User: How does the starting minibinder sit on its target, a DinB family protein from the Bacteroidota/Chlorobiota group?

Target: MEKLLTQLETNISKFNKTNQKISKSNVGWHIEHTLLVLTRITDSLANSNPEDYKWKFQFIRIAVFTMKKIPRGKAKSPEVVQPKGNYNIESLTKHLSNTKARIEELQTMDKNKYFDHPVFGHLKLKQTINFLEIHTKHHLEIINDIQK

Starting binder: GKEELLEKLEKLIEKNPFTNSFFGRILKAYLTQVKVEDDDDDEKELEGVIELLEFVDENPDEEKLVEKIEKKFEFFFENIDKFLFSFFDKKKKQ

Predicted structure:
């Protein structure tokens, strides 16, 4: 995760770059979206009670975690993880710094805390980190393709 | 145990004629991954995959069943951002 956050950081200065063939959104949008997802899911983990963990079978979870890639879809993300307002170098840098601190907290978190995903079911800490890495890599690939 | 489940899954994958489909490729990749995993839920996940494969194998028109499963994957991936973050739909703006 640390390496991926560094890659996001190196792209902050390019936040206004666009390429409509690749994405309807600029580089800054993808950075902010990724940071929103990281912080929101970390909050969900922190607020979980391990005693409420319930495993369930979901083959779509297996498919996504086995592919380790998220195809680029057409539907929009929920509004809460869509970037809001005018983000800039200063706000993205501050948000990234806060996100790094939140990700550091995961290293001392109870392994049995979980993220409740409506499609995948409950994901324990390790699985949730794997999902966050897959998602962050997905947006980094888009960011890189915008700039080619 | 996990080793017994791994052997059963491997035999089921080898037996089924849909191994060249997207579904089959996911199963082969999963088998490789789960062999090196050490997760408390590995046995439950293996049992679920085996049950799914046995259900597919028992279906008299398994090709149509696999096709339906793969169409559900296609729909999911076309809408992946919506489904991946559906847990946020109830949150208000700001």

Advisor: Every structure and binding effect described here comes from computation, not experiment. The binder's second and third helices cover a hydrophobic stretch of the target that includes Phe57, Phe59 and Ile62. Its phenylalanine-rich fourth helix runs from target Ile60 toward Val37, Phe115 and Phe131. Binder Asp40 and Glu45 form salt bridges with target Lys124 and Arg61, respectively.

User: What does E45D do to the binder?

Advisor: Besides pairing with target Arg61, Glu45 lies against target Trp55 and Ile62. The substitution is predicted to be helpful, and this variant becomes the incumbent, the best design so far and the base for further changes. Asp45 keeps the salt bridge and the Ile62 contact and hydrogen bonds to Trp55. The shorter side chain probably places its carboxylate better between the arginine and the indole.

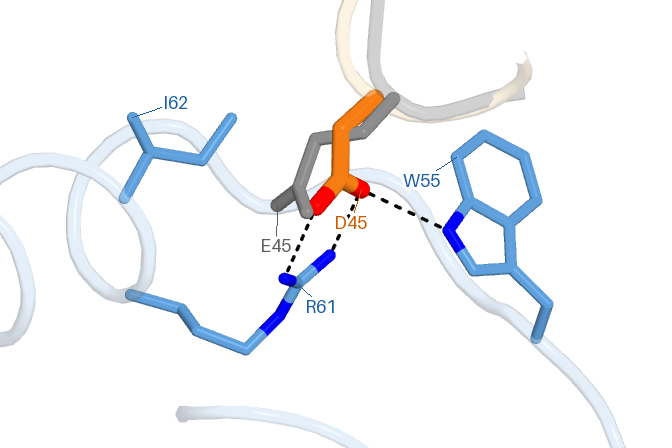
E45D beside target Trp55, Arg61 and Ile62, with the old side chain gray, the new one orange and target residues blue. The close-ups each come from a single predicted structure, whose polar contacts are dashed; only those that persist from model to model count as bonds in the text.

User: What about D45L with I80T?

Advisor: Asp45 makes those polar links, and Ile80 rests on target Ile70. The variant is a far poorer predicted binder, with no reliable placement on the target. Leucine cannot form a salt bridge and threonine offers less hydrophobic surface, so either could be responsible.

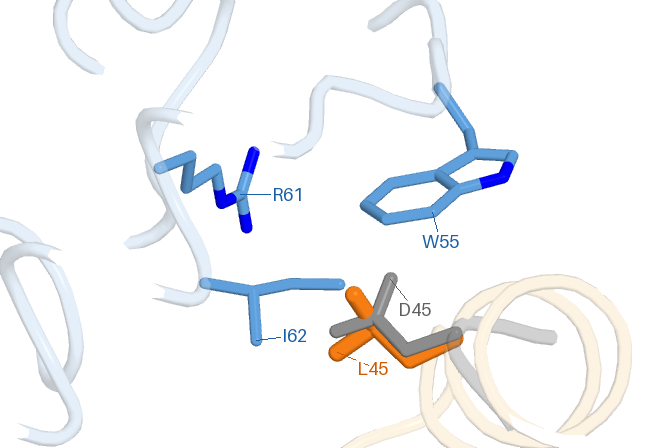
D45L with target Trp55, Arg61 and Ile62.

User: And Y30Q, F73L and F85R together?

Advisor: Tyr30 touches target Ile62; Phe73 meets target Phe59, Ile60 and Ala63; Phe85 meets target Val37, Pro78 and His135. The combination is computed to be strongly unfavorable, and the binding arrangement becomes uncertain. Losing three aromatic rings from largely nonpolar surroundings may explain it, though their shares cannot be separated.

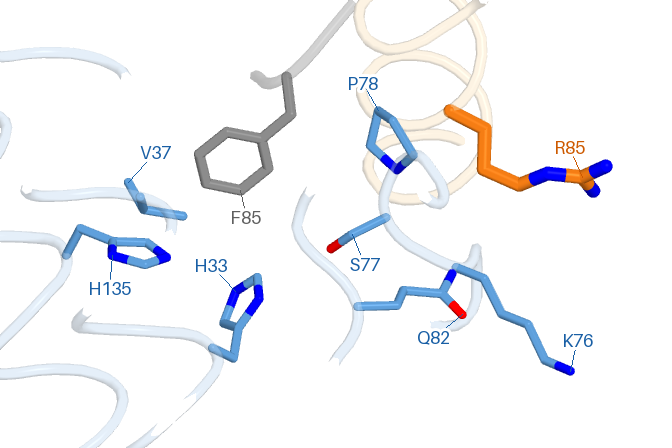
F85R, with the variant laid onto the earlier pose, near target residues including Val37, Pro78 and His135.

User: How do L27Q, F76R and L84V fare?

Advisor: Leu27 contacts target Phe59, and Phe76 contacts target Ile60 and Val119. Leu84 nestles among target Ile70, Phe120 and Phe131, with a backbone hydrogen bond to target His117. The set is predicted to be harmful. The binder moves, and none of the new residues holds a lasting contact, suggesting that these more polar or smaller side chains give up useful packing.

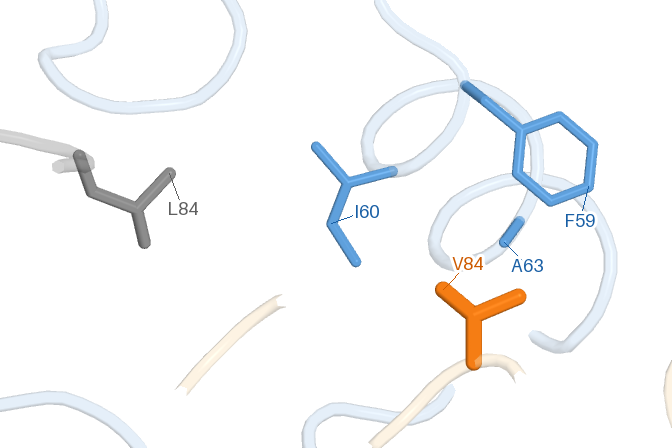
L84V, with the old binder laid onto the new pose, near target Phe59, Ile60 and Ala63.

User: What happens with K92I?

Advisor: Lys92, in the binder's tail, has no consistent partner on the target. The substitution is predicted to be harmless but brings no gain. Ile92 also stays clear, which probably explains the indifference.

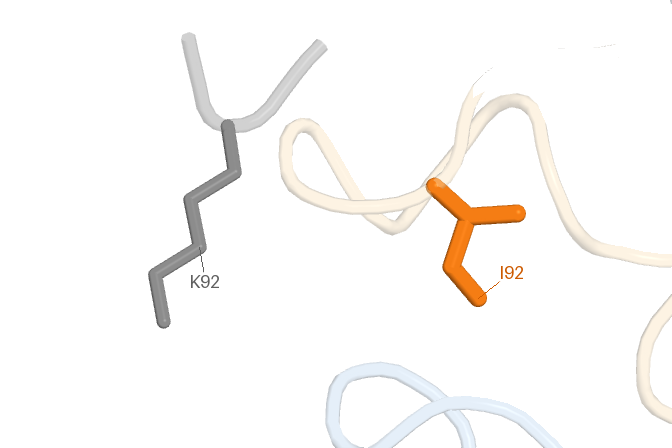
K92I, with the old binder laid onto the new pose and no target residue near enough to draw.

User: And D41E with N79L?

Advisor: Asp41 hydrogen bonds to target Tyr53 and touches target Trp55, while Asn79 lies against target Ala75. The pair is computed to be neutral. Glu41 touches both aromatics and trades the hydrogen bond for a salt bridge with target Lys124; Leu79 loses contact. Gains and losses may cancel.

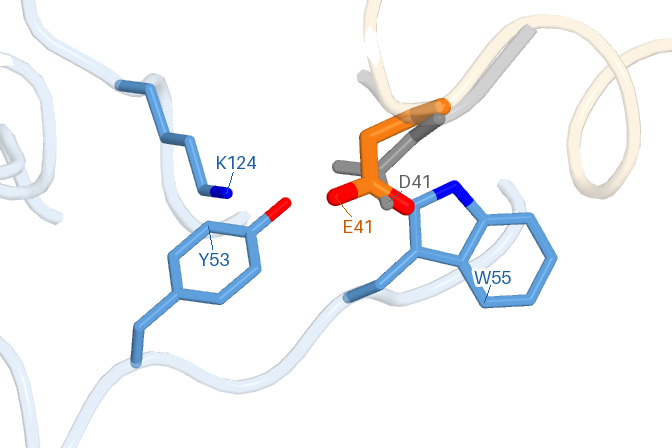
D41E with target Tyr53, Trp55 and Lys124.

User: What comes of F76D, S86E and F87Y?

Advisor: Phe76 sits on target Ile60 and Val119, Ser86 grazes target Pro78, Pro118 and Val119, and Phe87 meets target Ile41, Phe115 and Pro118. Predicted binding is about unchanged. The binder repositions, leaving all three new residues without stable partners, while binder Phe75 reaches target Phe59 and binder Ile26 reaches target Met67. These contacts may compensate.

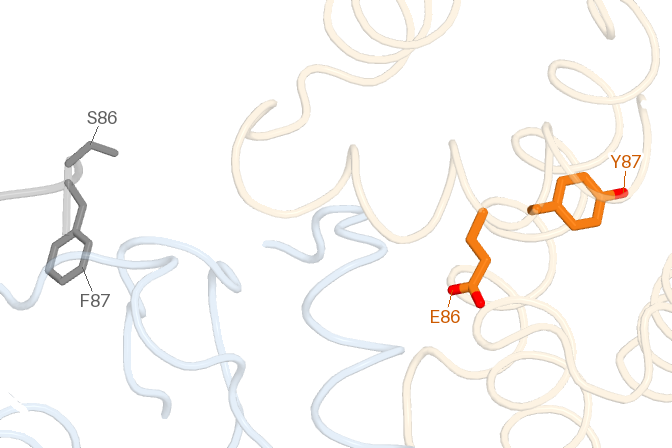
F87Y and S86E, with the old binder laid onto the new pose and no target residue within drawing range.

User: How about E37D, D41N and L84F?

Advisor: Glu37 only brushes target Lys68, Asp41 engages target Tyr53 and Trp55, and Leu84 lies among target Ile70, Phe120 and Phe131. This is a poorer predicted binder. Asp37 makes no lasting contact, and Asn41 preserves the old ones. Phe84 keeps Phe131 and the backbone bond to target His117, but exchanges Ile70 and Phe120 for target Val37 and Ile41. The ring may fit less well, though the lost charge at binder position 41 could also matter.

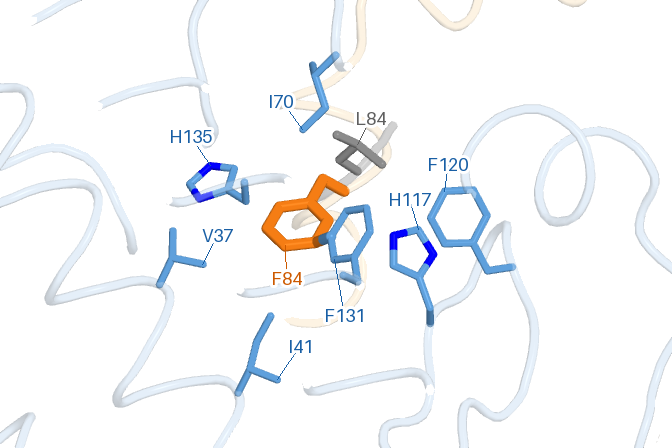
L84F among target residues including Val37, Ile41, Ile70, Phe120 and Phe131.

User: What if F87Y comes with E78S?

Advisor: Phe87 touches target Ile41, Phe115 and Pro118, and Glu78 shares a backbone hydrogen bond with target Lys74. The pair is predicted to be harmless. Tyr87 lies against target Asp116 and Pro118, Ser78 skims target Gly73, and binder Asp81 gains a hydrogen bond to target His135. The interface seems able to rearrange here at little cost.

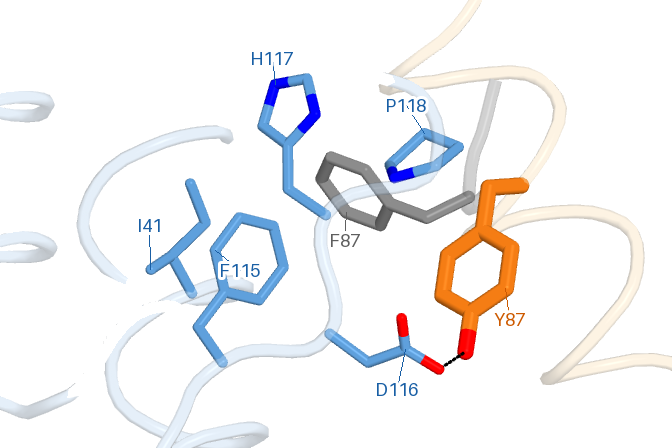
F87Y with target Ile41, Phe115, Asp116, His117 and Pro118.

User: And F23I, Y30R and G48A?

Advisor: Phe23 rests on target Phe59 and Tyr30 on target Ile62, while Gly48 hardly reaches target Phe57. Together the substitutions are predicted to be very harmful. Yet Ile23 and Arg30 keep the same partners, and Ala48 touches target Trp55 and Phe57. Binder Leu52 loses target Phe59 and two backbone hydrogen bonds disappear, but the contacts do not clearly explain so large a drop.

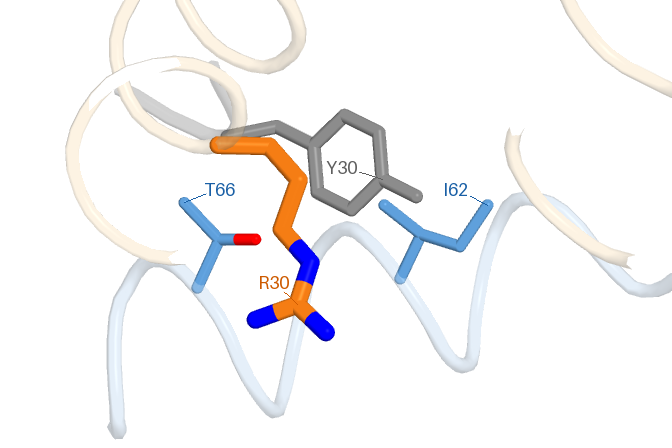
Y30R with target Ile62 and Thr66.

User: What do F76Q, F83G and K93L do?

Advisor: Phe76 contacts target Ile60 and Val119, Phe83 also contacts Val119, and Lys93 has no regular partner. The variant is a better predicted binder and becomes the incumbent. The binder settles differently, with Gln76 just brushing target Gln58 and neither Gly83 nor Leu93 engaged. Removing two bulky rings may let the fourth helix reseat, but the contacts do not account for the gain, and no single substitution can be credited.

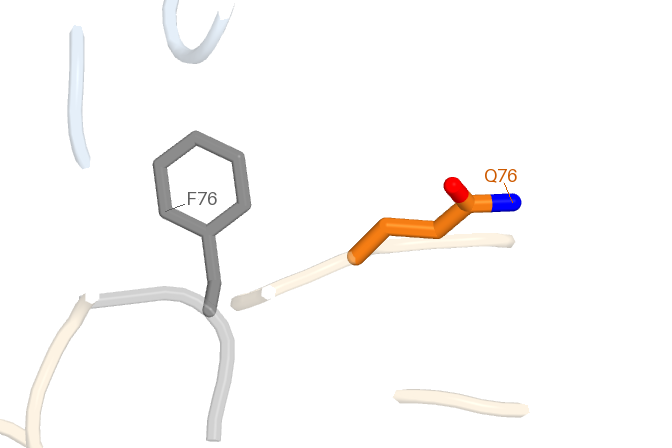
F76Q, with the old binder laid onto the new pose and no target residue close enough to show.

User: What does Q33R do on that background?

Advisor: Gln33 hydrogen bonds to target Lys68. The change is computed to be neutral. Arg33 bonds to target Thr66 instead, so one polar link apparently stands in for another.

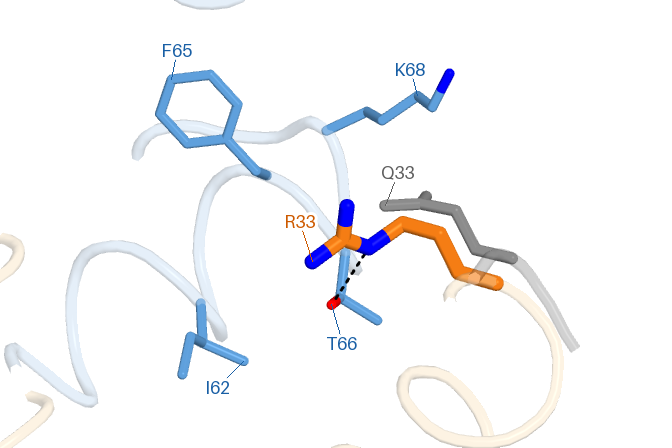
Q33R with target Ile62, Phe65, Thr66 and Lys68.

User: And D45V with D81Q?

Advisor: Asp45 engages target Trp55, Arg61 and Ile62, whereas Asp81 has no persistent contact in the incumbent. The pair is computed to be highly unfavorable, leaving no dependable model of the complex. As with leucine, a hydrophobic residue replaces the carboxylate at position 45. That makes its loss the likelier cause, although neither variant isolates it.

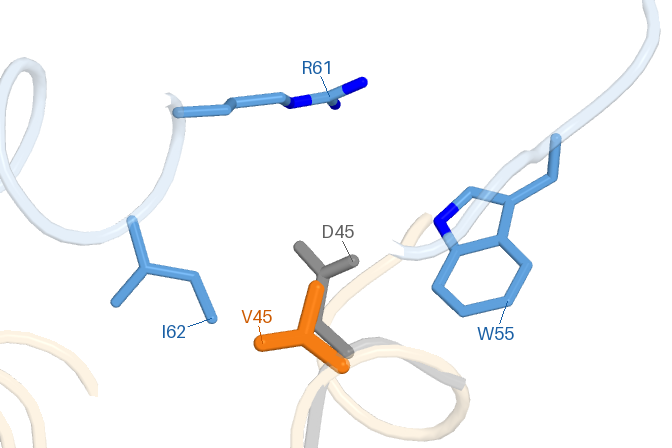
D45V with target Trp55, Arg61 and Ile62.

User: How does the binder take E7K, D40E and F75Y?

Advisor: Glu7 has no lasting target contact, Asp40 pairs with target Lys124, and Phe75 grazes target Phe57 and Gln58. The set is predicted to be harmless. Glu40 keeps the salt bridge, while Lys7 and Tyr75 stay unengaged. Either acid seems able to reach the lysine from this loop.

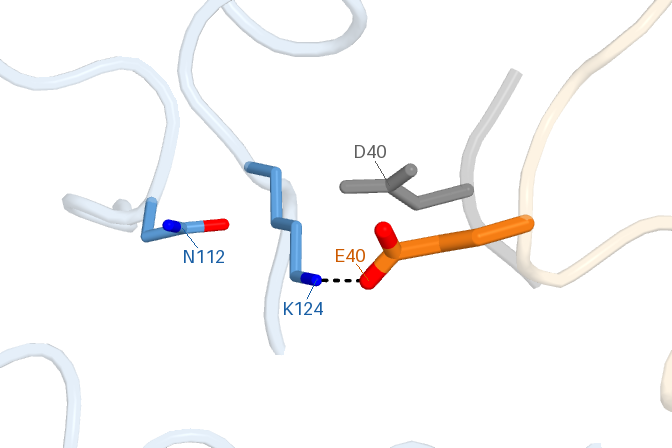
D40E with target Asn112 and Lys124.

User: What about N16S?

Advisor: Asn16 sits in a binder loop with no regular target partner. Predicted binding stays about level. Ser16 finds no partner either, as might be expected of a mild polar swap outside the interface.

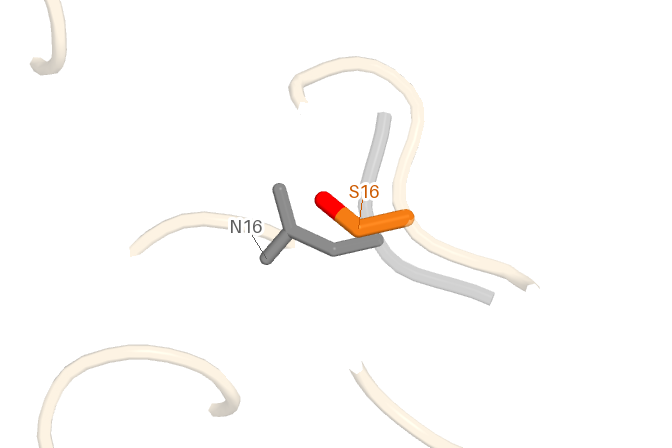
N16S, with no target residue near enough to draw.

User: And Y30D alone?

Advisor: Tyr30 lies against target Ile62. The result is a much poorer predicted binder whose position on the target is unresolved. A short, charged side chain probably cannot cover the isoleucine as the ring does. This single substitution suggests that losing Tyr30 also contributed to the drops in the variants carrying Gln30 and Arg30.

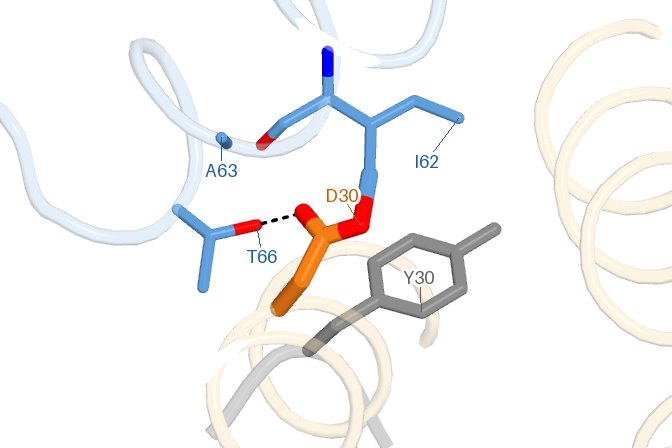
Y30D with target Ile62, Ala63 and Thr66.

User: What happens with F73M and F77V?

Advisor: In the incumbent, Phe73 only skims target Phe57, and Phe77 touches target Ile60. The pair is computed to be favorable, giving a new incumbent. Met73 contacts target Phe59 and Ile60, and Val77 meets target Pro71. Binder Ile80 gains target Phe131 and a backbone hydrogen bond to target His117, while binder Asp81 bonds to target His33. Less bulky hydrophobic side chains may let the helix seat more closely.

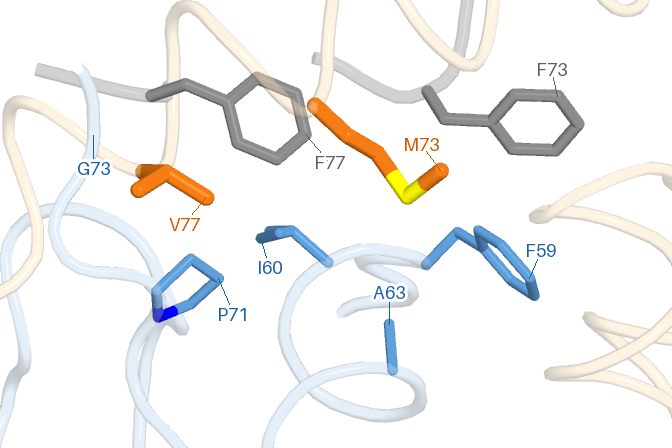
F77V and F73M, with the old binder laid onto the new pose, near target Phe59, Ile60, Ala63, Pro71 and Gly73.

User: And A29K, V77F and K92I?

Advisor: Ala29 brushes target Thr66, Val77 touches target Pro71, and Lys92 is unengaged. The combination is computed to be neutral, so it is not kept. Lys29 lies against Thr66, Phe77 reaches target Ile60, Val64 and Pro71, and Ile92 grazes target Arg40 and Gln82. Hydrogen bonds to target Lys68 and Arg40 are lost, perhaps offsetting the added packing. Since phenylalanine is tolerated again here, valine may not be essential to the preceding gain.

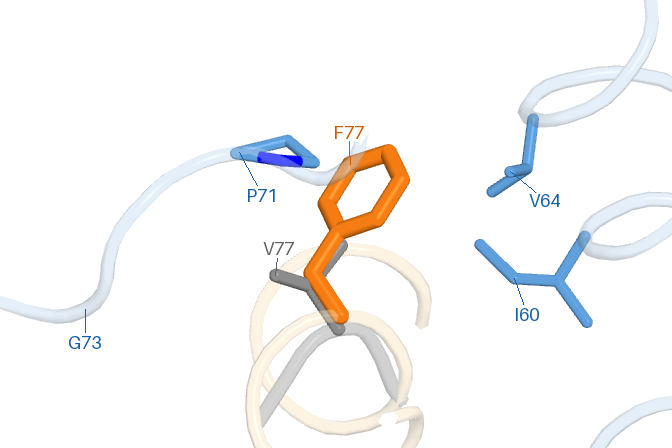
V77F with target Ile60, Val64, Pro71 and Gly73.

User: Which design comes out best, and what does this target want?

Advisor: The incumbent carrying E45D, F73M, F76Q, F77V, F83G and K93L is a far better predicted binder than the start, with a confidently modelled interface.

Final binder: GKEELLEKLEKLIEKNPFTNSFFGRILKAYLTQVKVEDDDDDEKDLEGVIELLEFVDENPDEEKLVEKIEKKMEFQVENIDKGLFSFFDKKKLQ

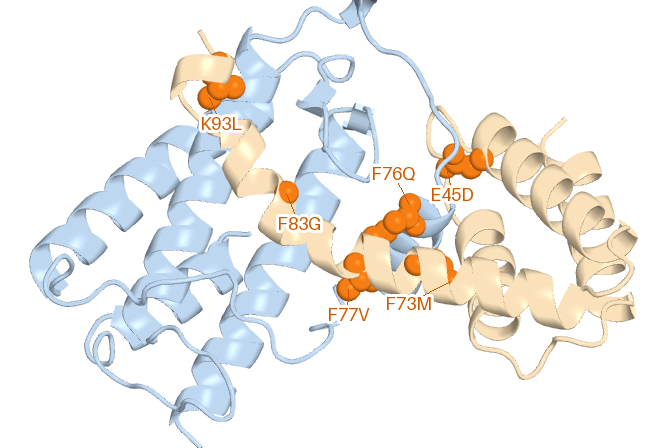
The whole final complex, with the target pale blue, the binder pale orange and side chains that differ from the start as orange spheres.

The predictions favor an acid at binder position 45, with aspartate preferred to glutamate beside target Trp55 and Arg61, and tyrosine at binder position 30 against target Ile62. Single substitutions support both preferences. Around them, binder Phe23, Ile26, Leu27, Leu52 and Met73 give target Phe59 hydrophobic cover, and an acid at binder position 40 pairs with target Lys124.

Along the fourth helix, the predictions favor fewer bulky rings across positions 73 to 83, though that evidence comes from grouped substitutions. Binder Ile80 and Leu84 meet target Phe131, and binder Asp81 hydrogen bonds to target His33, His135 and His139. Farther along, binder Phe85 covers target Trp29 and His33, Phe87 meets target Phe115, and Phe88 meets target Val37 and Arg40.

The predictions argue against hydrophobic residues at binder position 45 and polar or charged replacements for Tyr30, and more tentatively against resizing Leu84. Binder positions 16, 33 and 92 tolerate the substitutions tried but show no predicted gain from them.